Biochemist: The target is a DUF4031 domain-containing protein from Cyanophyceae, possibly a single domain of it: MAICVDFLVLQYPKSKQVARCGNLWCHLFEDAGDVEALHEFAIAIGLKKKYFQSHRFLPHYDLTPTLRARALKAGAIEKSSAEIVRKARLENRNA

The starting nanobody, numbered sequentially along its chain: DVQLQESGGGLVQAGGSLRLSCAASGSISDFALMGWWRQAPGKEREFVARIFKGGLTYLADSVKGRFTISIDSAENTLALQMNRLKPEDTAVYYCFAFGEDGYWGQGTQVTVSS

Computed backbone of the complex, before any changes:
């Protein structure tokens, strides 16, 4: 159970705001789904709660490279989100 | 530059308790978060406990129900109360604070004998 960042990947812009921030993004998430802890951590590194993405398989914030570095300095650990998402999709398929 | 100084480490038998303290050179109320990390020999540094400026606490699963993190505003210290210690808790414990940047203490050794 930890506050995590995954790896920067190239993304197509979802909005004009994202396009102005560049094309490389990663996720900030809590690996057991503790959304309250995730919000407090995001606020501590300078994100606003309105940027939260309530994705059903991976609740998260999107981070620029600068914010990713700040998250690591604040105590986030590197962890792939792929296994969490894959596990959540398998559970949903079997429901 | 912020300086953090840990104290309270030592040798204790399994089942015992220790209280770690961390003194800060600046006001601890200015940090967005503070916490404790630990590093056992041959392992990476791992998260133990965190307290946010608003008072919310967050503990690693391995220490939940045994450890408590707190701030003493009058003493300007961060504390970690460690109860029911296990040999697996043996590590160097580091105080951590985050504001403009991240700041680490030098660490204090905790050794839990079986």
């Amino acid at each position: 159970m930890a506050i995590c960042v995954d790896f920067l990947v190239l993304q197509y812009p979802k909005s004009k705001q994202v396009a102005r921030c560049g094309n490389l993004w990663c996720h900030l998430f809590e690996d057991a789904g503790d959304v309250e802890a995730l919000h407090e951590f995001a606020i501590a590194i300078g994100l606003k709660k309105k940027y939260f993405q309530s994705h059903r398989f991976l609740p998260h914030y999107d981070l620029t490279p600068t914010l990713r570095a700040r998250a690591l300095k604040a105590g986030a650990i590197e962890k792939s989100s792929a296994e969490i998402v894959r596990k959540a999709r398998l559970e949903n398929r079997n429901a | 530059d912020v300086q953090l100084q840990e104290s309270g480490g030592g040798l204790v038998q399994a089942g015992g308790s220790l209280r770690l303290s961390c003194a800060a050179s600046g006001s601890i109320s200015d940090f967005a978060l503070m916490g404790w990390w630990r590093q056992a020999p041959g392992k990476e540094r791992e998260f133990v406990a965190r307290i946010f400026k608003g008072g919310l606490t967050y503990l690693a699963d391995s220490v939940k129900g045994r450890f408590t993190i707190s701030i003493d505003s009058a003493e300007n210290t961060l504390a970690l109360q460690m109860n029911r210690l296990k040999p697996e808790d043996t590590a160097v414990y580091y105080c951590f604070a985050f504001g403009e940047d991240g700041y680490w203490g030098q660490g204090t050794q905790v050794t839990v004998s079986s």

Structural biologist: Every structure and binding outcome here comes from computation, with nothing measured.

Biochemist: How do F52L and F98Y fare in the nanobody?

Structural biologist: Together they score far below the starting design. F52 in CDR2 normally rests on the target's E40 and F41, and F98 in CDR3 on I45, R70, K73 and A74. Losing one ring and adding a hydroxyl to the other leaves no reliable pose, and either change could be responsible.

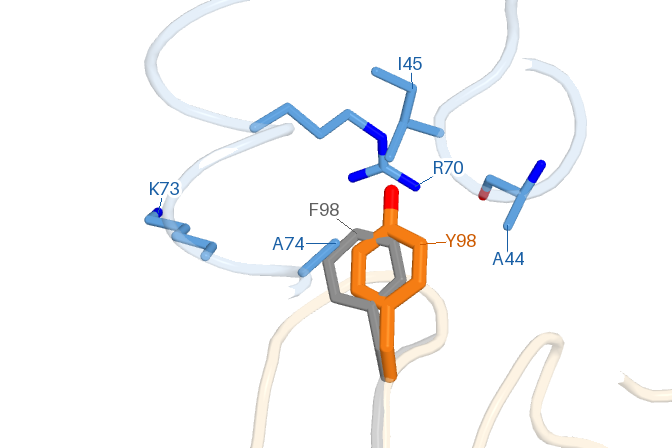
F98Y laid onto the earlier pose near target I45, R70, K73 and A74, with the old side chain gray, the new one orange and target residues blue. In every panel, a dashed line is a polar contact in that particular model; the text follows the consensus of the predictions, so the two can differ.

Biochemist: What about L33F, G54S and G99A?

Structural biologist: This variant scores above the start and becomes the working design. In CDR1, L33 reaches only the target's F41, whereas F33 also covers A44 and A74. S54 adds a hydrogen bond to target E40, while A99 gives up glycine's backbone bond to R70 and grazes A44. Broader nonpolar packing and the serine bond plausibly help, though the changes can't be credited separately.

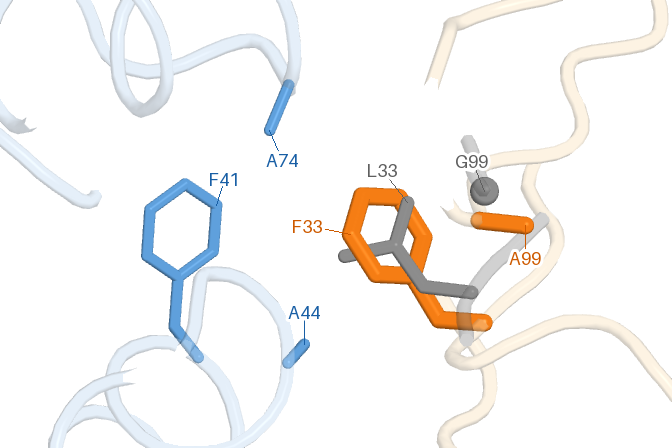
L33F and G99A beside target F41, A44 and A74.

Biochemist: And S54D, Y58F and F96T?

Structural biologist: They score far below the working design, with no dependable pose. Aspartate replaces the donor to target E40 with a like charge. Y58, which hydrogen-bonds to target E30 and the A2 backbone, loses its hydroxyl, and threonine removes a ring from target A74. Any of these might contribute.

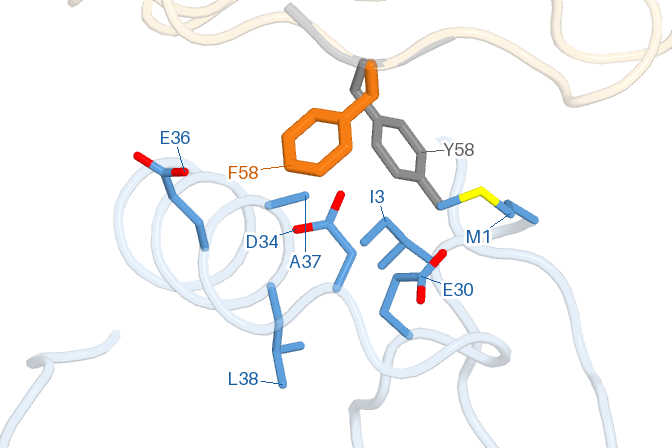
Y58F laid onto the earlier pose near target M1, I3, E30 and A37.

Biochemist: What does Y58H do?

Structural biologist: It scores above the working design and is carried forward. This CDR2 histidine keeps the hydrogen bond to target E30 and the packing against I3 and A37. It leaves M1 and rests against A2 instead of bonding to its backbone. Elsewhere, the binder's W37 meets target G75, and its E100 backbone bonds to R70. A smaller polar ring may let the whole binder settle better.

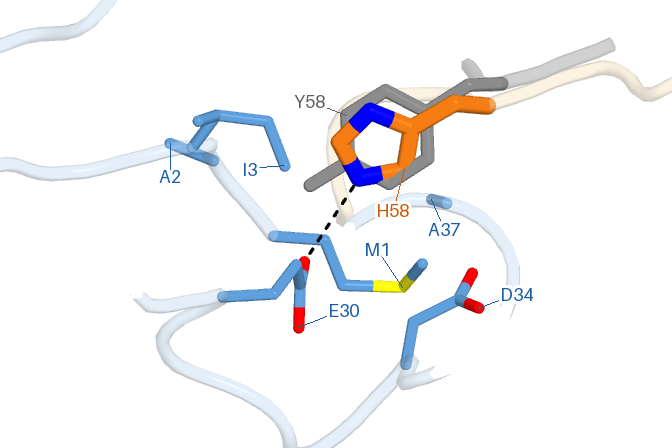
Y58H among target A2, I3, E30 and A37.

Biochemist: How about F52L, L56F and L59I?

Structural biologist: That combination scores far below the working design. Beforehand, F52 lies on target E40 and F41, L56 lies on E36 and E40, and L59 just brushes M1. Afterwards the binder can't be placed with confidence. F52L has now featured in two large drops, which is suggestive, but it has company both times.

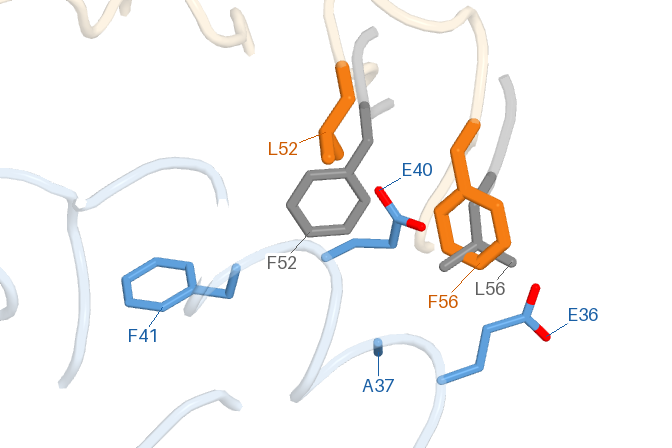
L56F and F52L near target E36, A37, E40 and F41.

Biochemist: What happens with F96D?

Structural biologist: It scores about level, so the working design keeps F96. The CDR3 ring touches target A74, whereas aspartate finds no lasting partner, and the binder's W37 picks up target I77. The ring's contact appears dispensable here.

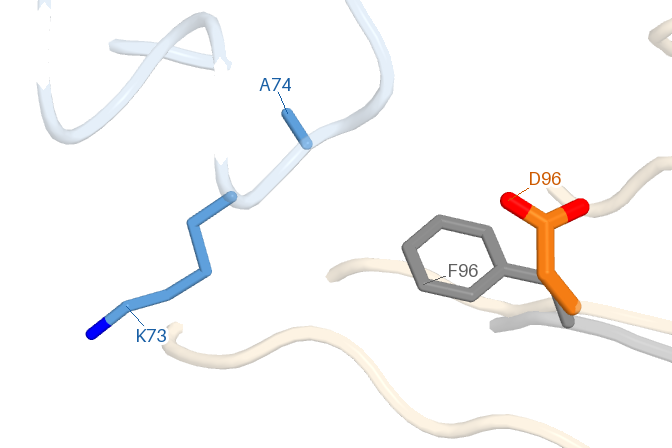
F96D near target K73 and A74.

Biochemist: And L56I, L59I and F98M?

Structural biologist: This one scores below the working design. The isoleucines reproduce the leucines' contacts, with target E36 and E40 at position 56 and faintly with M1 at 59. M98, however, retains only A74, losing I45, R70 and K73. The likeliest explanation is that a flexible chain covers this patch less well than a broad ring.

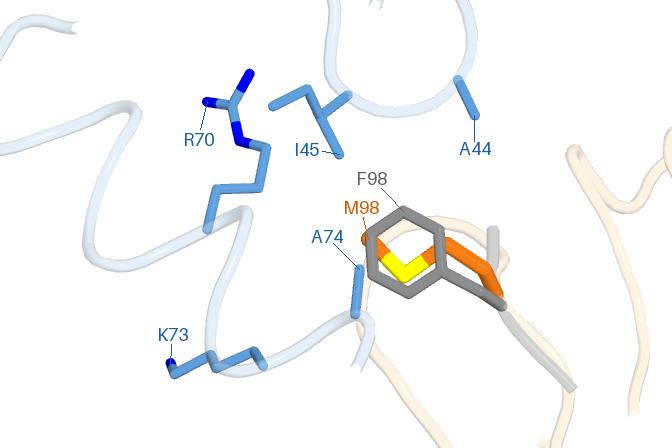
F98M beside target I45, R70, K73 and A74.

Biochemist: Where do R50H and F52D land?

Structural biologist: They score far below the working design, and the pose becomes uncertain. Both original CDR2 residues lean on the target's F41. Histidine shortens the reach at 50, while aspartate swaps a ring for a negative charge near target E40, so lost packing and repulsion are both plausible.

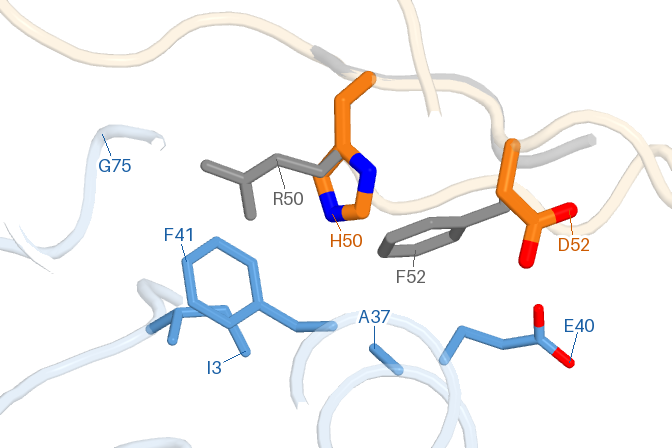
R50H and F52D laid onto the earlier pose near target A37, E40 and F41.

Biochemist: What comes of D101T and G102S?

Structural biologist: The pair scores above the working design and takes its place. Both old CDR3 residues only skim the target's K73. T101 does the same, but S102 settles against the lysine. That added packing may help, although removing the aspartate could matter too.

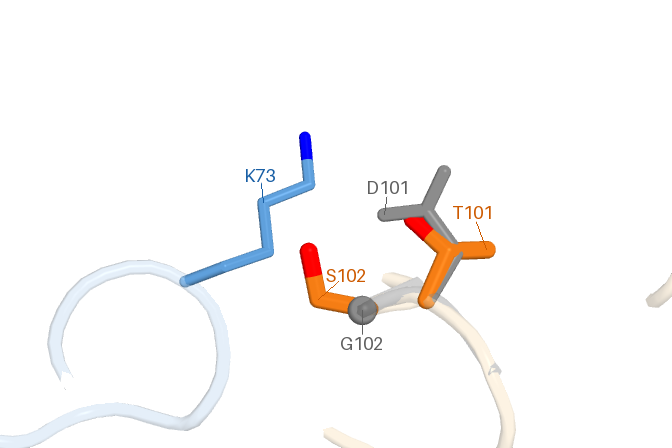
G102S and D101T beside target K73.

Biochemist: How do F52M, L56I and S102W compare?

Structural biologist: They score far below the working design, and the binder shifts. W102 spreads from target K73 to R70 and A74. But M52 loses A37 and F41, keeping only E40, and I56 leaves E36 and hardly reaches E40. The binder's F33 also trades target F41 for I45, and H58 leaves I3. The extra CDR3 contact apparently can't compensate for loosening CDR2 and uncovering F41.

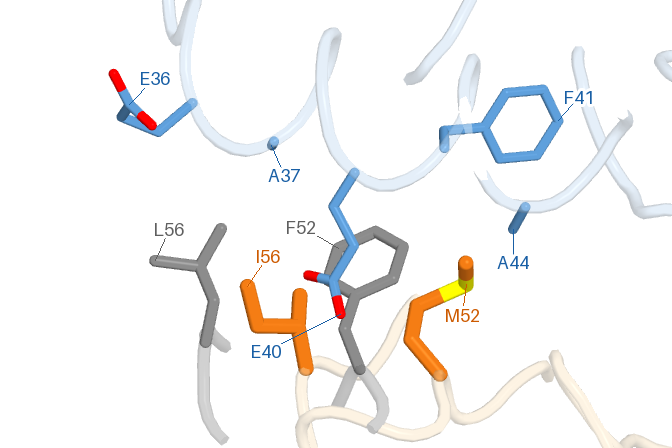
F52M and L56I near target E36, A37, E40 and F41.

Biochemist: What about R50M, F96I and S102E?

Structural biologist: The variant scores far below the working design. The original residues contact target F41, A74 and K73, respectively. Glutamate could in principle pair with that lysine, but no trustworthy pose emerges to show it, or to single out a cause.

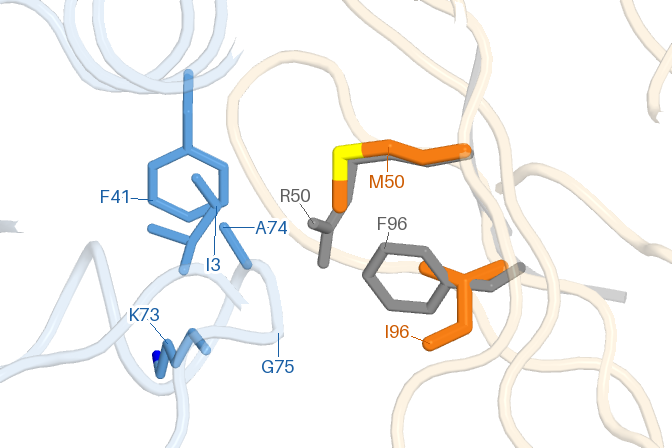
R50M and F96I near target F41, K73 and A74.

Biochemist: And H58K with A99Q?

Structural biologist: Those score far below the working design too. K58 forms a salt bridge with target D34 and touches M1 and A37, but abandons E30, A2 and I3. A99, whose backbone bonds to target R70 in the working design, becomes a glutamine with no stable contact. F52 also loses target A37, and F98 loses K73. The new charge pair seems a poor exchange for all that.

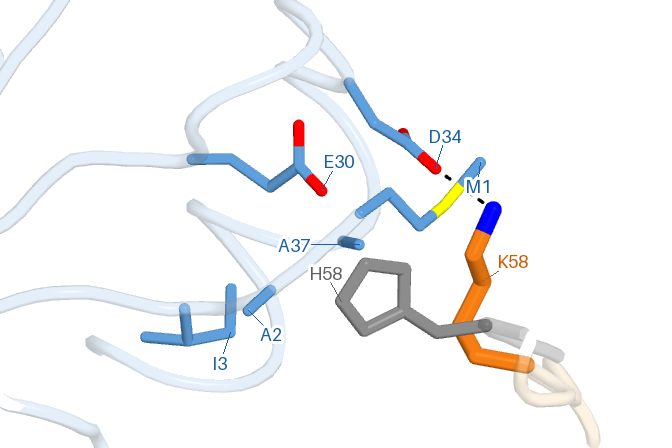
H58K near target M1, I3, E30, D34 and A37.

Biochemist: What is the result for F33V and F98P?

Structural biologist: They score far below the working design, without a credible pose. The two original rings together cover target F41, A44, I45, R70, K73 and A74. Valine and proline are probably too small for that surface, and proline may also distort CDR3.

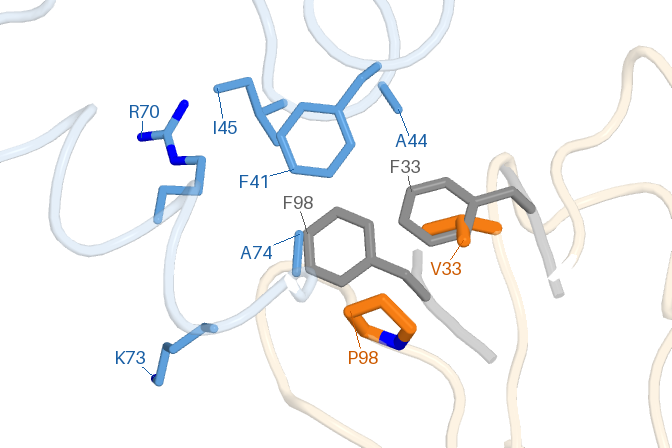
F98P and F33V near target F41, A44, I45, R70, K73 and A74.

Biochemist: How do A32L, R50K and H58Y do?

Structural biologist: This set scores far below the working design, and its placement is unresolved. Leucine adds bulk where A32 meets target A44, lysine replaces the arginine lying on F41, and tyrosine undoes the earlier gain near E30. Since Y58 supports a pose in earlier designs, the other changes probably contribute.

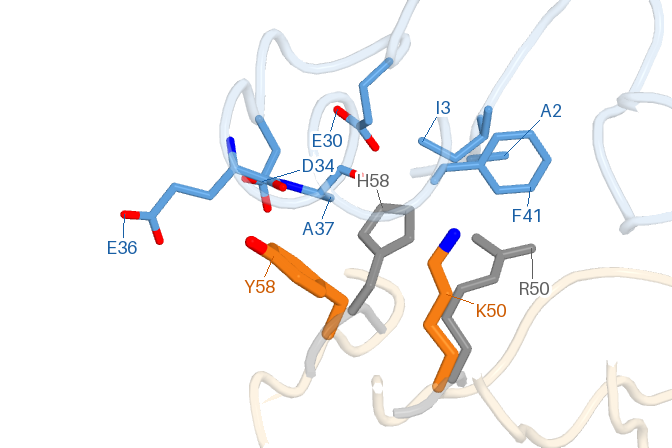
H58Y and R50K near target I3, E30, A37 and F41.

Biochemist: What about F96L?

Structural biologist: It scores below the working design. Leucine loses the ring's contact with target A74, and the binder's F98 and S102 stop packing against K73, though F98 gains A44 and S102 bonds to the K73 backbone. Aspartate also loses A74 without a penalty, so the rearrangement around K73 is the likelier cause.

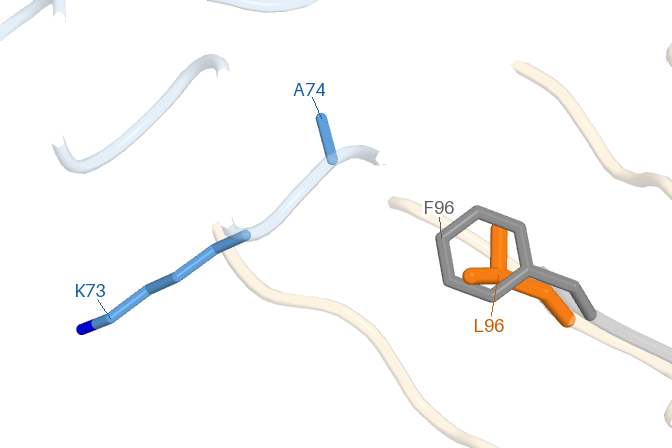
F96L near target K73 and A74.

Biochemist: And L56Y?

Structural biologist: It scores about even with the working design, so leucine stays. Tyrosine keeps target E36 and E40, adds A37, and both touches and hydrogen-bonds to D34. Meanwhile the binder's F52 loses A37, so the gains and losses may cancel.

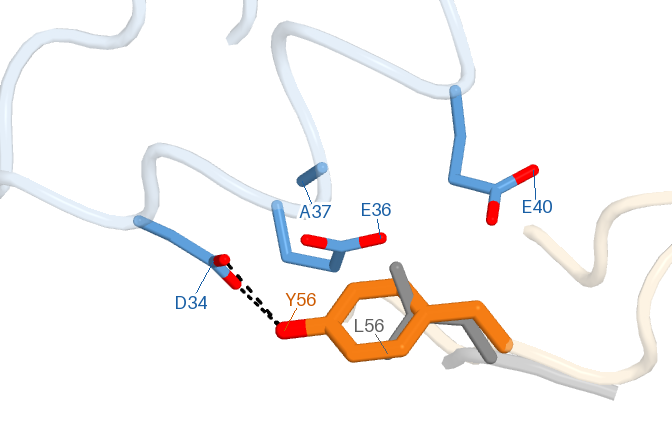
L56Y beside target D34, E36, A37 and E40.

Biochemist: Which design comes out best overall?

Structural biologist: The one carrying L33F, G54S, Y58H, G99A, D101T and G102S. It scores far above the start and has a confidently predicted interface.

Its sequence is: DVQLQESGGGLVQAGGSLRLSCAASGSISDFAFMGWWRQAPGKEREFVARIFKSGLTHLADSVKGRFTISIDSAENTLALQMNRLKPEDTAVYYCFAFAETSYWGQGTQVTVSS

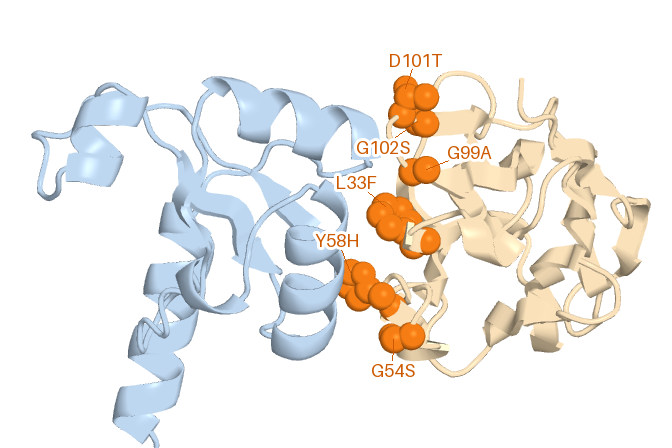
The final complex, with the target pale blue, the binder pale orange and side chains that differ from the start as orange spheres.

Biochemist: So what does this target want from a binder?

Structural biologist: The predictions favor aromatic rings on its helices: binder F33 over F41, A44 and A74, F52 over A37, E40 and F41, and F98 over I45, R70, K73 and A74. They also favor keeping R50 against target F41, though that evidence, like the evidence for the rings, comes from combined changes.

Around that core, histidine at binder position 58, bonding to target E30, is the best isolated gain. The best design also has serine at 54 bonding to target E40, serine at 102 against K73, and small residues at 32 and 99. Position 56 accepts leucine or tyrosine, and 96 tolerates aspartate but does less well with leucine.

The predictions argue against shrinking the core rings, placing acidic side chains beside target E40, or gaining peripheral contacts at the expense of those with F41 and E30.